# Shaping a minibinder against LexA repressor

Our target is LexA repressor: MKGLTARQTEVLNFIKSFIREHKFPPTVREVSENFHMSVRGAYDHIKALEKKHVLRCNNMRSRAIEVLDHPEQQYASAAVAGNEKEEGLQHRIPILGSVAAGKPIHAEENWDGHVSVPSDFLRNGRHFALQIRGDSMTGAGIMEGDLAIVKEQSTAENGEIIVAMLEDSVTLKRFYREANRVKLQSENSKYPPMYTRDIRILGKLEHIIRTY

We start from this minibinder: MKRFRYRSKNYPRIEIIVEPEEDGEYKVRARYYENGSSIEEPSSIYTAEELKELLENNFKFVERLE

In silico complex, binder last:
Amino acid sequence: MKGLTARQTEVLNFIKSFIREHKFPPTVREVSENFHMSVRGAYDHIKALEKKHVLRCNNMRSRAIEVLDHPEQQYASAAVAGNEKEEGLQHRIPILGSVAAGKPIHAEENWDGHVSVPSDFLRNGRHFALQIRGDSMTGAGIMEGDLAIVKEQSTAENGEIIVAMLEDSVTLKRFYREANRVKLQSENSKYPPMYTRDIRILGKLEHIIRTY
Amino acid sequence: MKRFRYRSKNYPRIEIIVEPEEDGEYKVRARYYENGSSIEEPSSIYTAEELKELLENNFKFVERLE
Repeated sequence: MKGLTARQTEVLNFIKSFIREHKFPPTVREVSENFHMSVRGAYDHIKALEKKHVLRCNNMRSRAIEVLDHPEQQYASAAVAGNEKEEGLQHRIPILGSVAAGKPIHAEENWDGHVSVPSDFLRNGRHFALQIRGDSMTGAGIMEGDLAIVKEQSTAENGEIIVAMLEDSVTLKRFYREANRVKLQSENSKYPPMYTRDIRILGKLEHIIRTY
Repeated sequence: MKRFRYRSKNYPRIEIIVEPEEDGEYKVRARYYENGSSIEEPSSIYTAEELKELLENNFKFVERLE
């Protein structure tokens, strides 16, 4: 690591430690917070380290930092650079697992892939996607194999279709608040409603993507 | 504590498991059979009146569980 300043070495070591602990790189914001600097300042430090060939950052908005073992390890990803240049007009949102109609599914924030969605389709806030399984929501036009785009939020209004955590499972239902409980209704009359006093709302359904 | 299994009258791959709770309430879990396996939903709490309506309209008794 010749030629790094003390500060550059501190930033690199934080990135290495973060990857070792979490198994994915930090965001630019996480670097900025750890070092009490602006996000722009953290970005500039990361670009300086990239200029010295100790890491690579492919102009990704999140978790795109790769630490290099050898300064000359720069290859292959350039073959898809054209596709990456358009990512500023799209959001990559995580696919957090499958939601089966009437089936509990563990929420999973990683490793099920991502979907790119045009930025104009997404409202403010964070989003995630879920693969739909089963037929409990067919009355709302939501079918097996659909990809649901969900806005992260912890509250809901009556009649909204939501993703909720119940016990340790994730489900998609229509939400109704009652005086001392919540009613979760499938949009298929063969399934009985659920009534619960203990619910964690993960988000509200905004879009369905269907592939034939 | 006894549990009771009921099957949907019109959709035999849908069942509920009912367990009495205190204060006249019932814990109800829906169970779905698909491709040789079954999945249970989280528990739901029904009043006696709600359970009576559900059973009379949509479900028939199958067995008592231990």

Every structure and every effect on binding we discuss is a computational prediction rather than a measurement.

## The binder's fifth strand and its surroundings

Our first mutant combines I16->M and S44->M, and predicted binding is much weaker. In the parent, meaning the best design so far, I16 on the second strand only grazes target P192. Binder S44, on the fifth, rests against target M194 and hydrogen-bonds to the backbone of Y195. The mutant finds no reliable placement. Methionine may be too bulky at 44, but we cannot separate the edits.

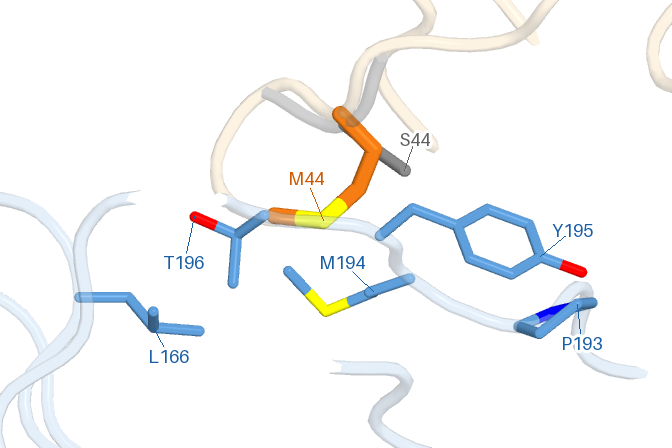
S44->M, overlaid on the parent's pose, with the old side chain gray, the new one orange and target residues, including M194 and Y195, blue. In every panel, a dashed line is a polar contact in that particular model; only those that persist from model to model count as bonds in the text.

Next comes F59->L, on the sixth strand, which is predicted to impair binding severely. Neither side chain keeps contact with the target, and binder I16 even settles against target P192. The contacts don't explain the loss; perhaps phenylalanine supports the binder's own fold.

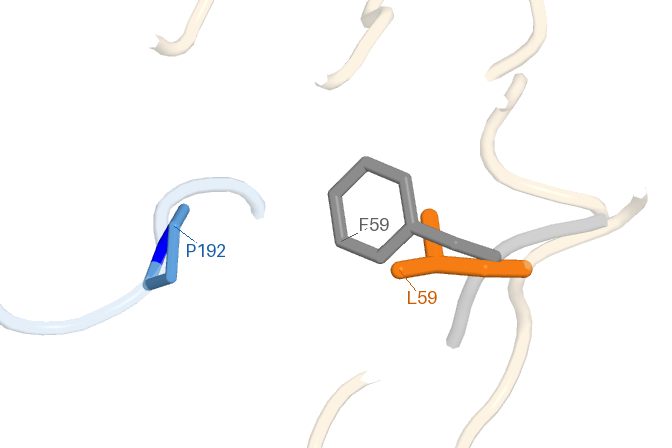
F59->L, shown with target P192.

With E34->S and P42->I together, predicted binding is far weaker. Binder E34 has no lasting target partner, but P42, in the loop before the fifth strand, nestles against target L166, E167 and M194. No convincing complex emerges. Proline restricts the backbone, so losing it may unsettle the loop, although E34->S could contribute.

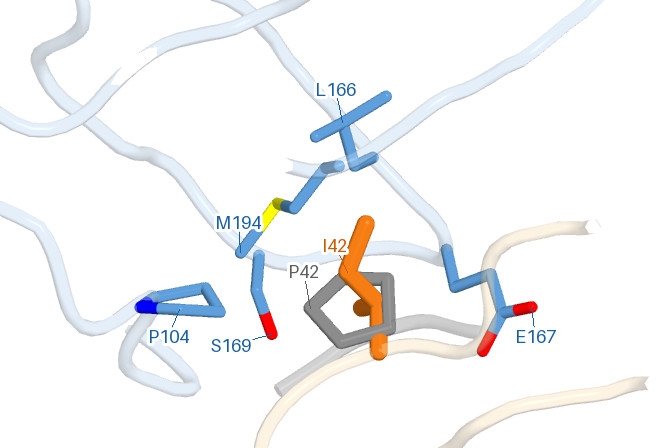
P42->I beside target L166, E167, S169 and M194.

The pair E41->V and S44->F is predicted to be highly damaging, with no dependable binding arrangement. Valine cannot reproduce the salt bridge from binder E41 to target K173, and phenylalanine puts a large ring where serine meets target M194 and Y195. Both bulky replacements at 44 suggest a tight space, though neither is tested alone.

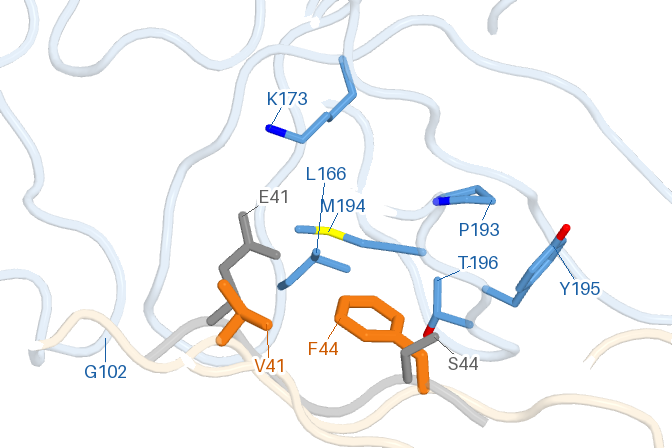
S44->F and E41->V, with target K173, M194 and Y195.

Now take I39->T, on the fourth strand. It is predicted to be tolerated. Neither residue engages the target steadily, so the added polarity seems to matter little. With nothing gained, we keep the parent.

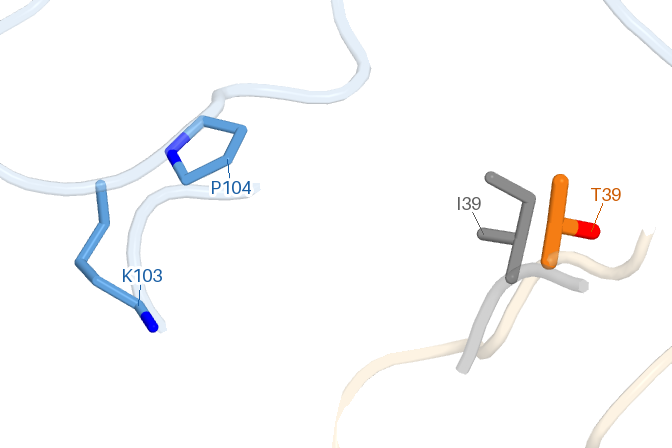
I39->T, shown with target K103 and P104.

The triple mutant E40->V, P42->V and L54->V is predicted to impair binding. Here the binder docks differently. Its position 42 leaves target L166, E167 and M194 for F121 and H207. Its helix residue 54 gives up packing against target P192 and merely brushes D120, while position 40, previously unengaged, skims target I209, R210 and T211. We cannot assign the move to any single valine.

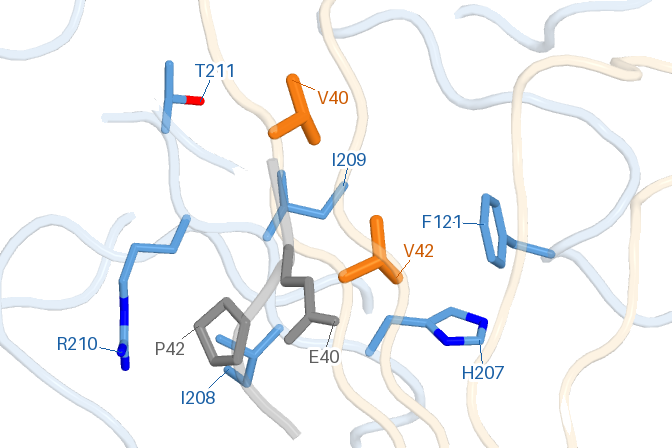
P42->V and E40->V, with the parent overlaid on the new pose, near target F121, H207 and I209 to T211.

## The target loops around K190 and E167

Y11->H leaves predicted binding essentially unchanged. In this binder loop, tyrosine and histidine both lie against target K190, suggesting that either flat ring can cover the lysine's hydrocarbon stem. The parent keeps its tyrosine.

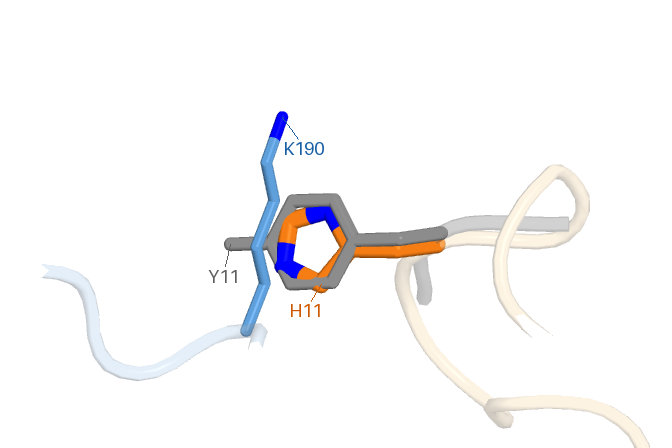
Y11->H next to target K190.

S43->A is predicted to improve binding, and this mutant becomes the parent. In the loop before the binder's fifth strand, serine hydrogen-bonds to target E167 through both backbone and side chain; alanine retains only the backbone bond. Why would losing a bond help? The contacts alone don't say. Possibly the hydroxyl fails to repay the cost of shedding water, or alanine better suits the loop's shape.

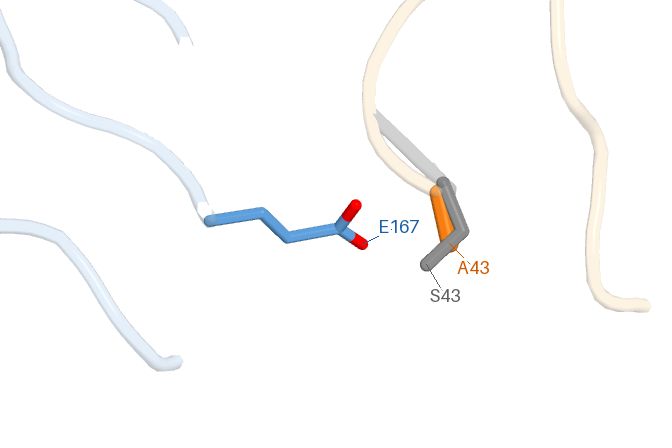
S43->A next to target E167.

For Y46->V, on the fifth strand, predicted binding is weaker. The tyrosine leans on target Y195 and hydrogen-bonds to the backbone of P193. Valine still meets Y195 but loses that bond, and binder L54 also comes away from target P192. Tyrosine's reach and hydroxyl both appear useful here.

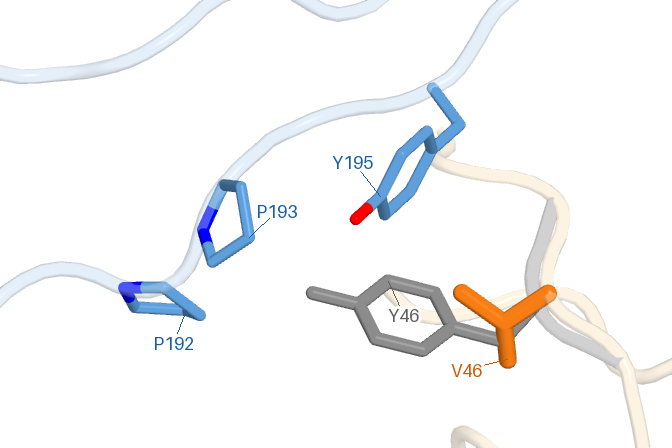
Y46->V with target P192, P193 and Y195.

P42->M, on its own, is predicted to be very damaging. Methionine keeps proline's contacts with target L166 and E167 but loses S169 and M194. The disturbance spreads: binder E25 loses its salt bridge to target R197, and binder R29 and A43 lose their salt bridge and backbone bond to target E167. New contacts, from binder E41 to target M194 and from the binder's I45 backbone to target R181, apparently cannot compensate. This supports the idea that proline holds the loop in position.

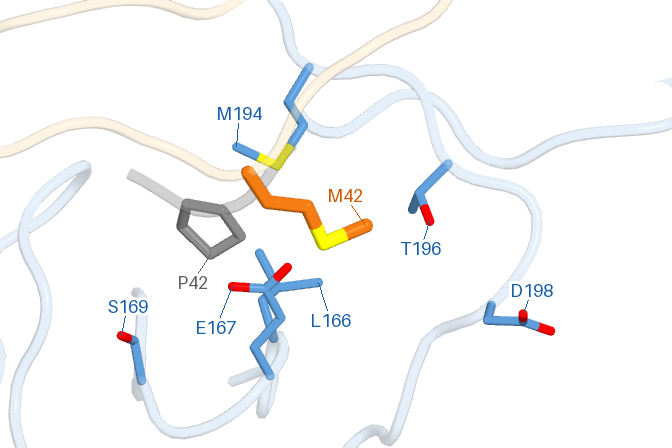
P42->M among target L166, E167, S169 and M194.

## The binder's sheet and adjoining loop

Combining M1->S, Y32->K and S38->V gives stronger predicted binding, and all three edits carry forward. Binder positions 1 and 38 have no persistent target contact before or after. On the third strand, Y32 packs against target Y191, whereas K32 hydrogen-bonds to it and forms a salt bridge with target D135. That charge pairing is a plausible source of the gain, though no mutant isolates it.

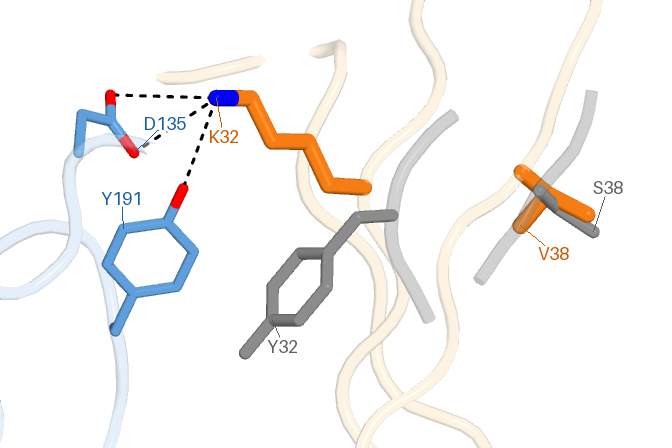
Y32->K and S38->V, with target D135 and Y191.

R29->W, E41->N and A43->G together are predicted to impair binding greatly. The first two edits remove charges, and with them the salt bridges to target E167 and K173. Glycine, which may loosen the loop, loses the backbone bond to E167 and hardly reaches it. Binder A30 gains a contact with target P192, seemingly a poor exchange.

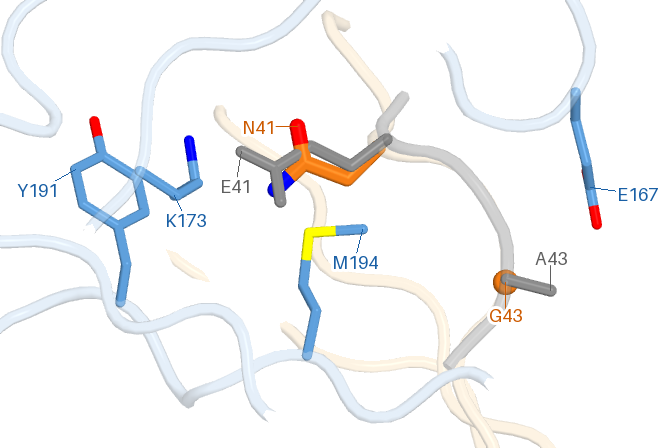
E41->N and A43->G, with target E167, K173, Y191 and M194.

When P42->A accompanies I45->R, predicted binding is weaker. Like methionine, alanine at 42 holds on to target L166 and E167 but not S169 or M194. Binder position 45 keeps its backbone pairing with target Y195, yet now brings a positive charge close to target R197. Lost packing, repulsion or both could be responsible.

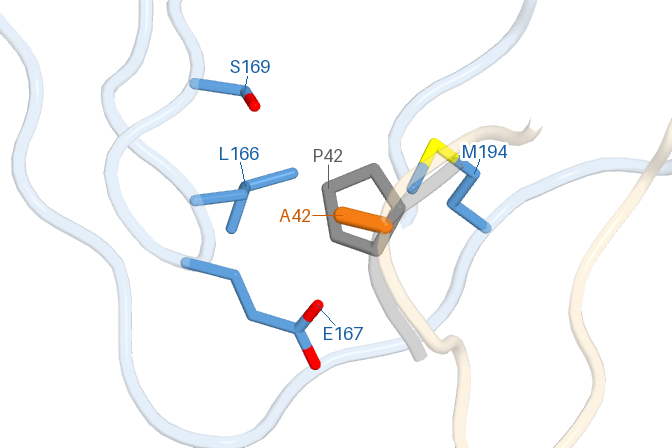
P42->A among target L166, E167, S169 and M194.

Y26->M with A30->L, both on the third strand, is predicted to be advantageous, giving us a new parent. Binder position 26 stays out of steady contact, but leucine at 30 reaches target Y191 and P192, which alanine does not. Meanwhile, binder I14 slips off target K190, and binder K32 loses its polar links to target D135 and Y191. The new hydrophobic packing probably outweighs those losses, although M26 may play a part.

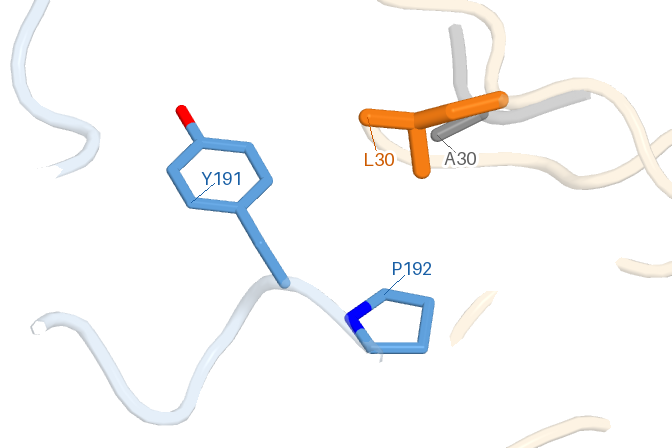
A30->L beside target Y191 and P192.

E21->L and R31->L, on the second and third strands, are predicted to be tolerated. Neither position has a regular target partner, whether charged or hydrophobic. Binder I14 regains its contact with target K190 without evident benefit, and the parent stands.

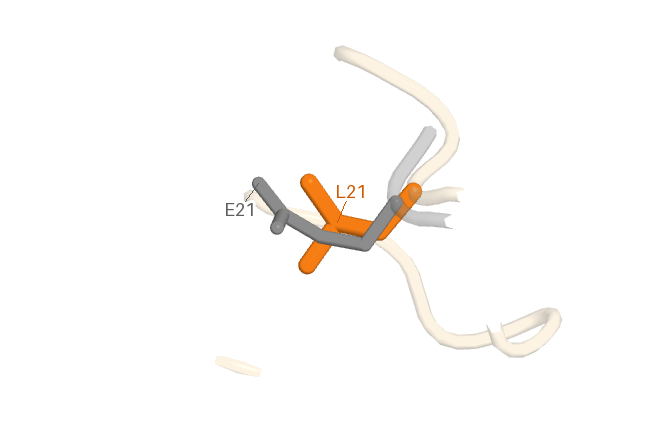
E21->L, with no target residue near enough to draw.

## The interface as a whole

Our best design carries M1->S, Y26->M, A30->L, Y32->K, S38->V and S43->A. Its predicted binding is much stronger than the starting design's, and its interface is modelled with confidence.

Here is its sequence: SKRFRYRSKNYPRIEIIVEPEEDGEMKVRLRKYENGSVIEEPASIYTAEELKELLENNFKFVERLE

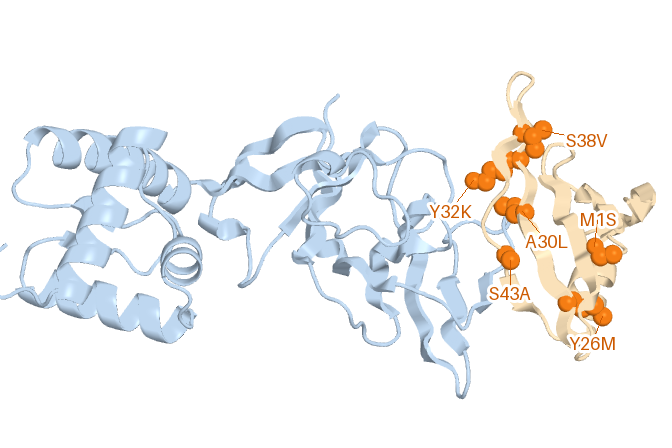
The final complex, with the target pale blue, the binder pale orange and side chains that differ from the start as orange spheres.

So what does LexA want from a binder? The predictions favor a strand that pairs with the backbone of target Y195 through binder I45, flanked by a small serine at 44 and a tyrosine at 46 that reaches target P193. Just before that strand, they favor proline at 42 and alanine at 43, facing target L166 and E167.

They also favor hydrophobic cover for target Y191 and P192, supplied by binder I14, L30 and L54. Binder K32 ends up packing against Y191 too, so its earlier salt bridge looks dispensable. Either tyrosine or histidine at 11 serves against target K190. Around these contacts, charges are matched: binder E25 with target R197, binder R29 with target E167, and binder E50 with target R181.

Within the binder, the predictions argue most directly against methionine at 42, valine at 46 and leucine at 59, even though 59 makes no steady target contact. From combined edits, more tentatively, they warn against other replacements of P42, bulk at 44, glycine at 43, removing the charge at 29 and placing a positive side chain at 45, beside target R197.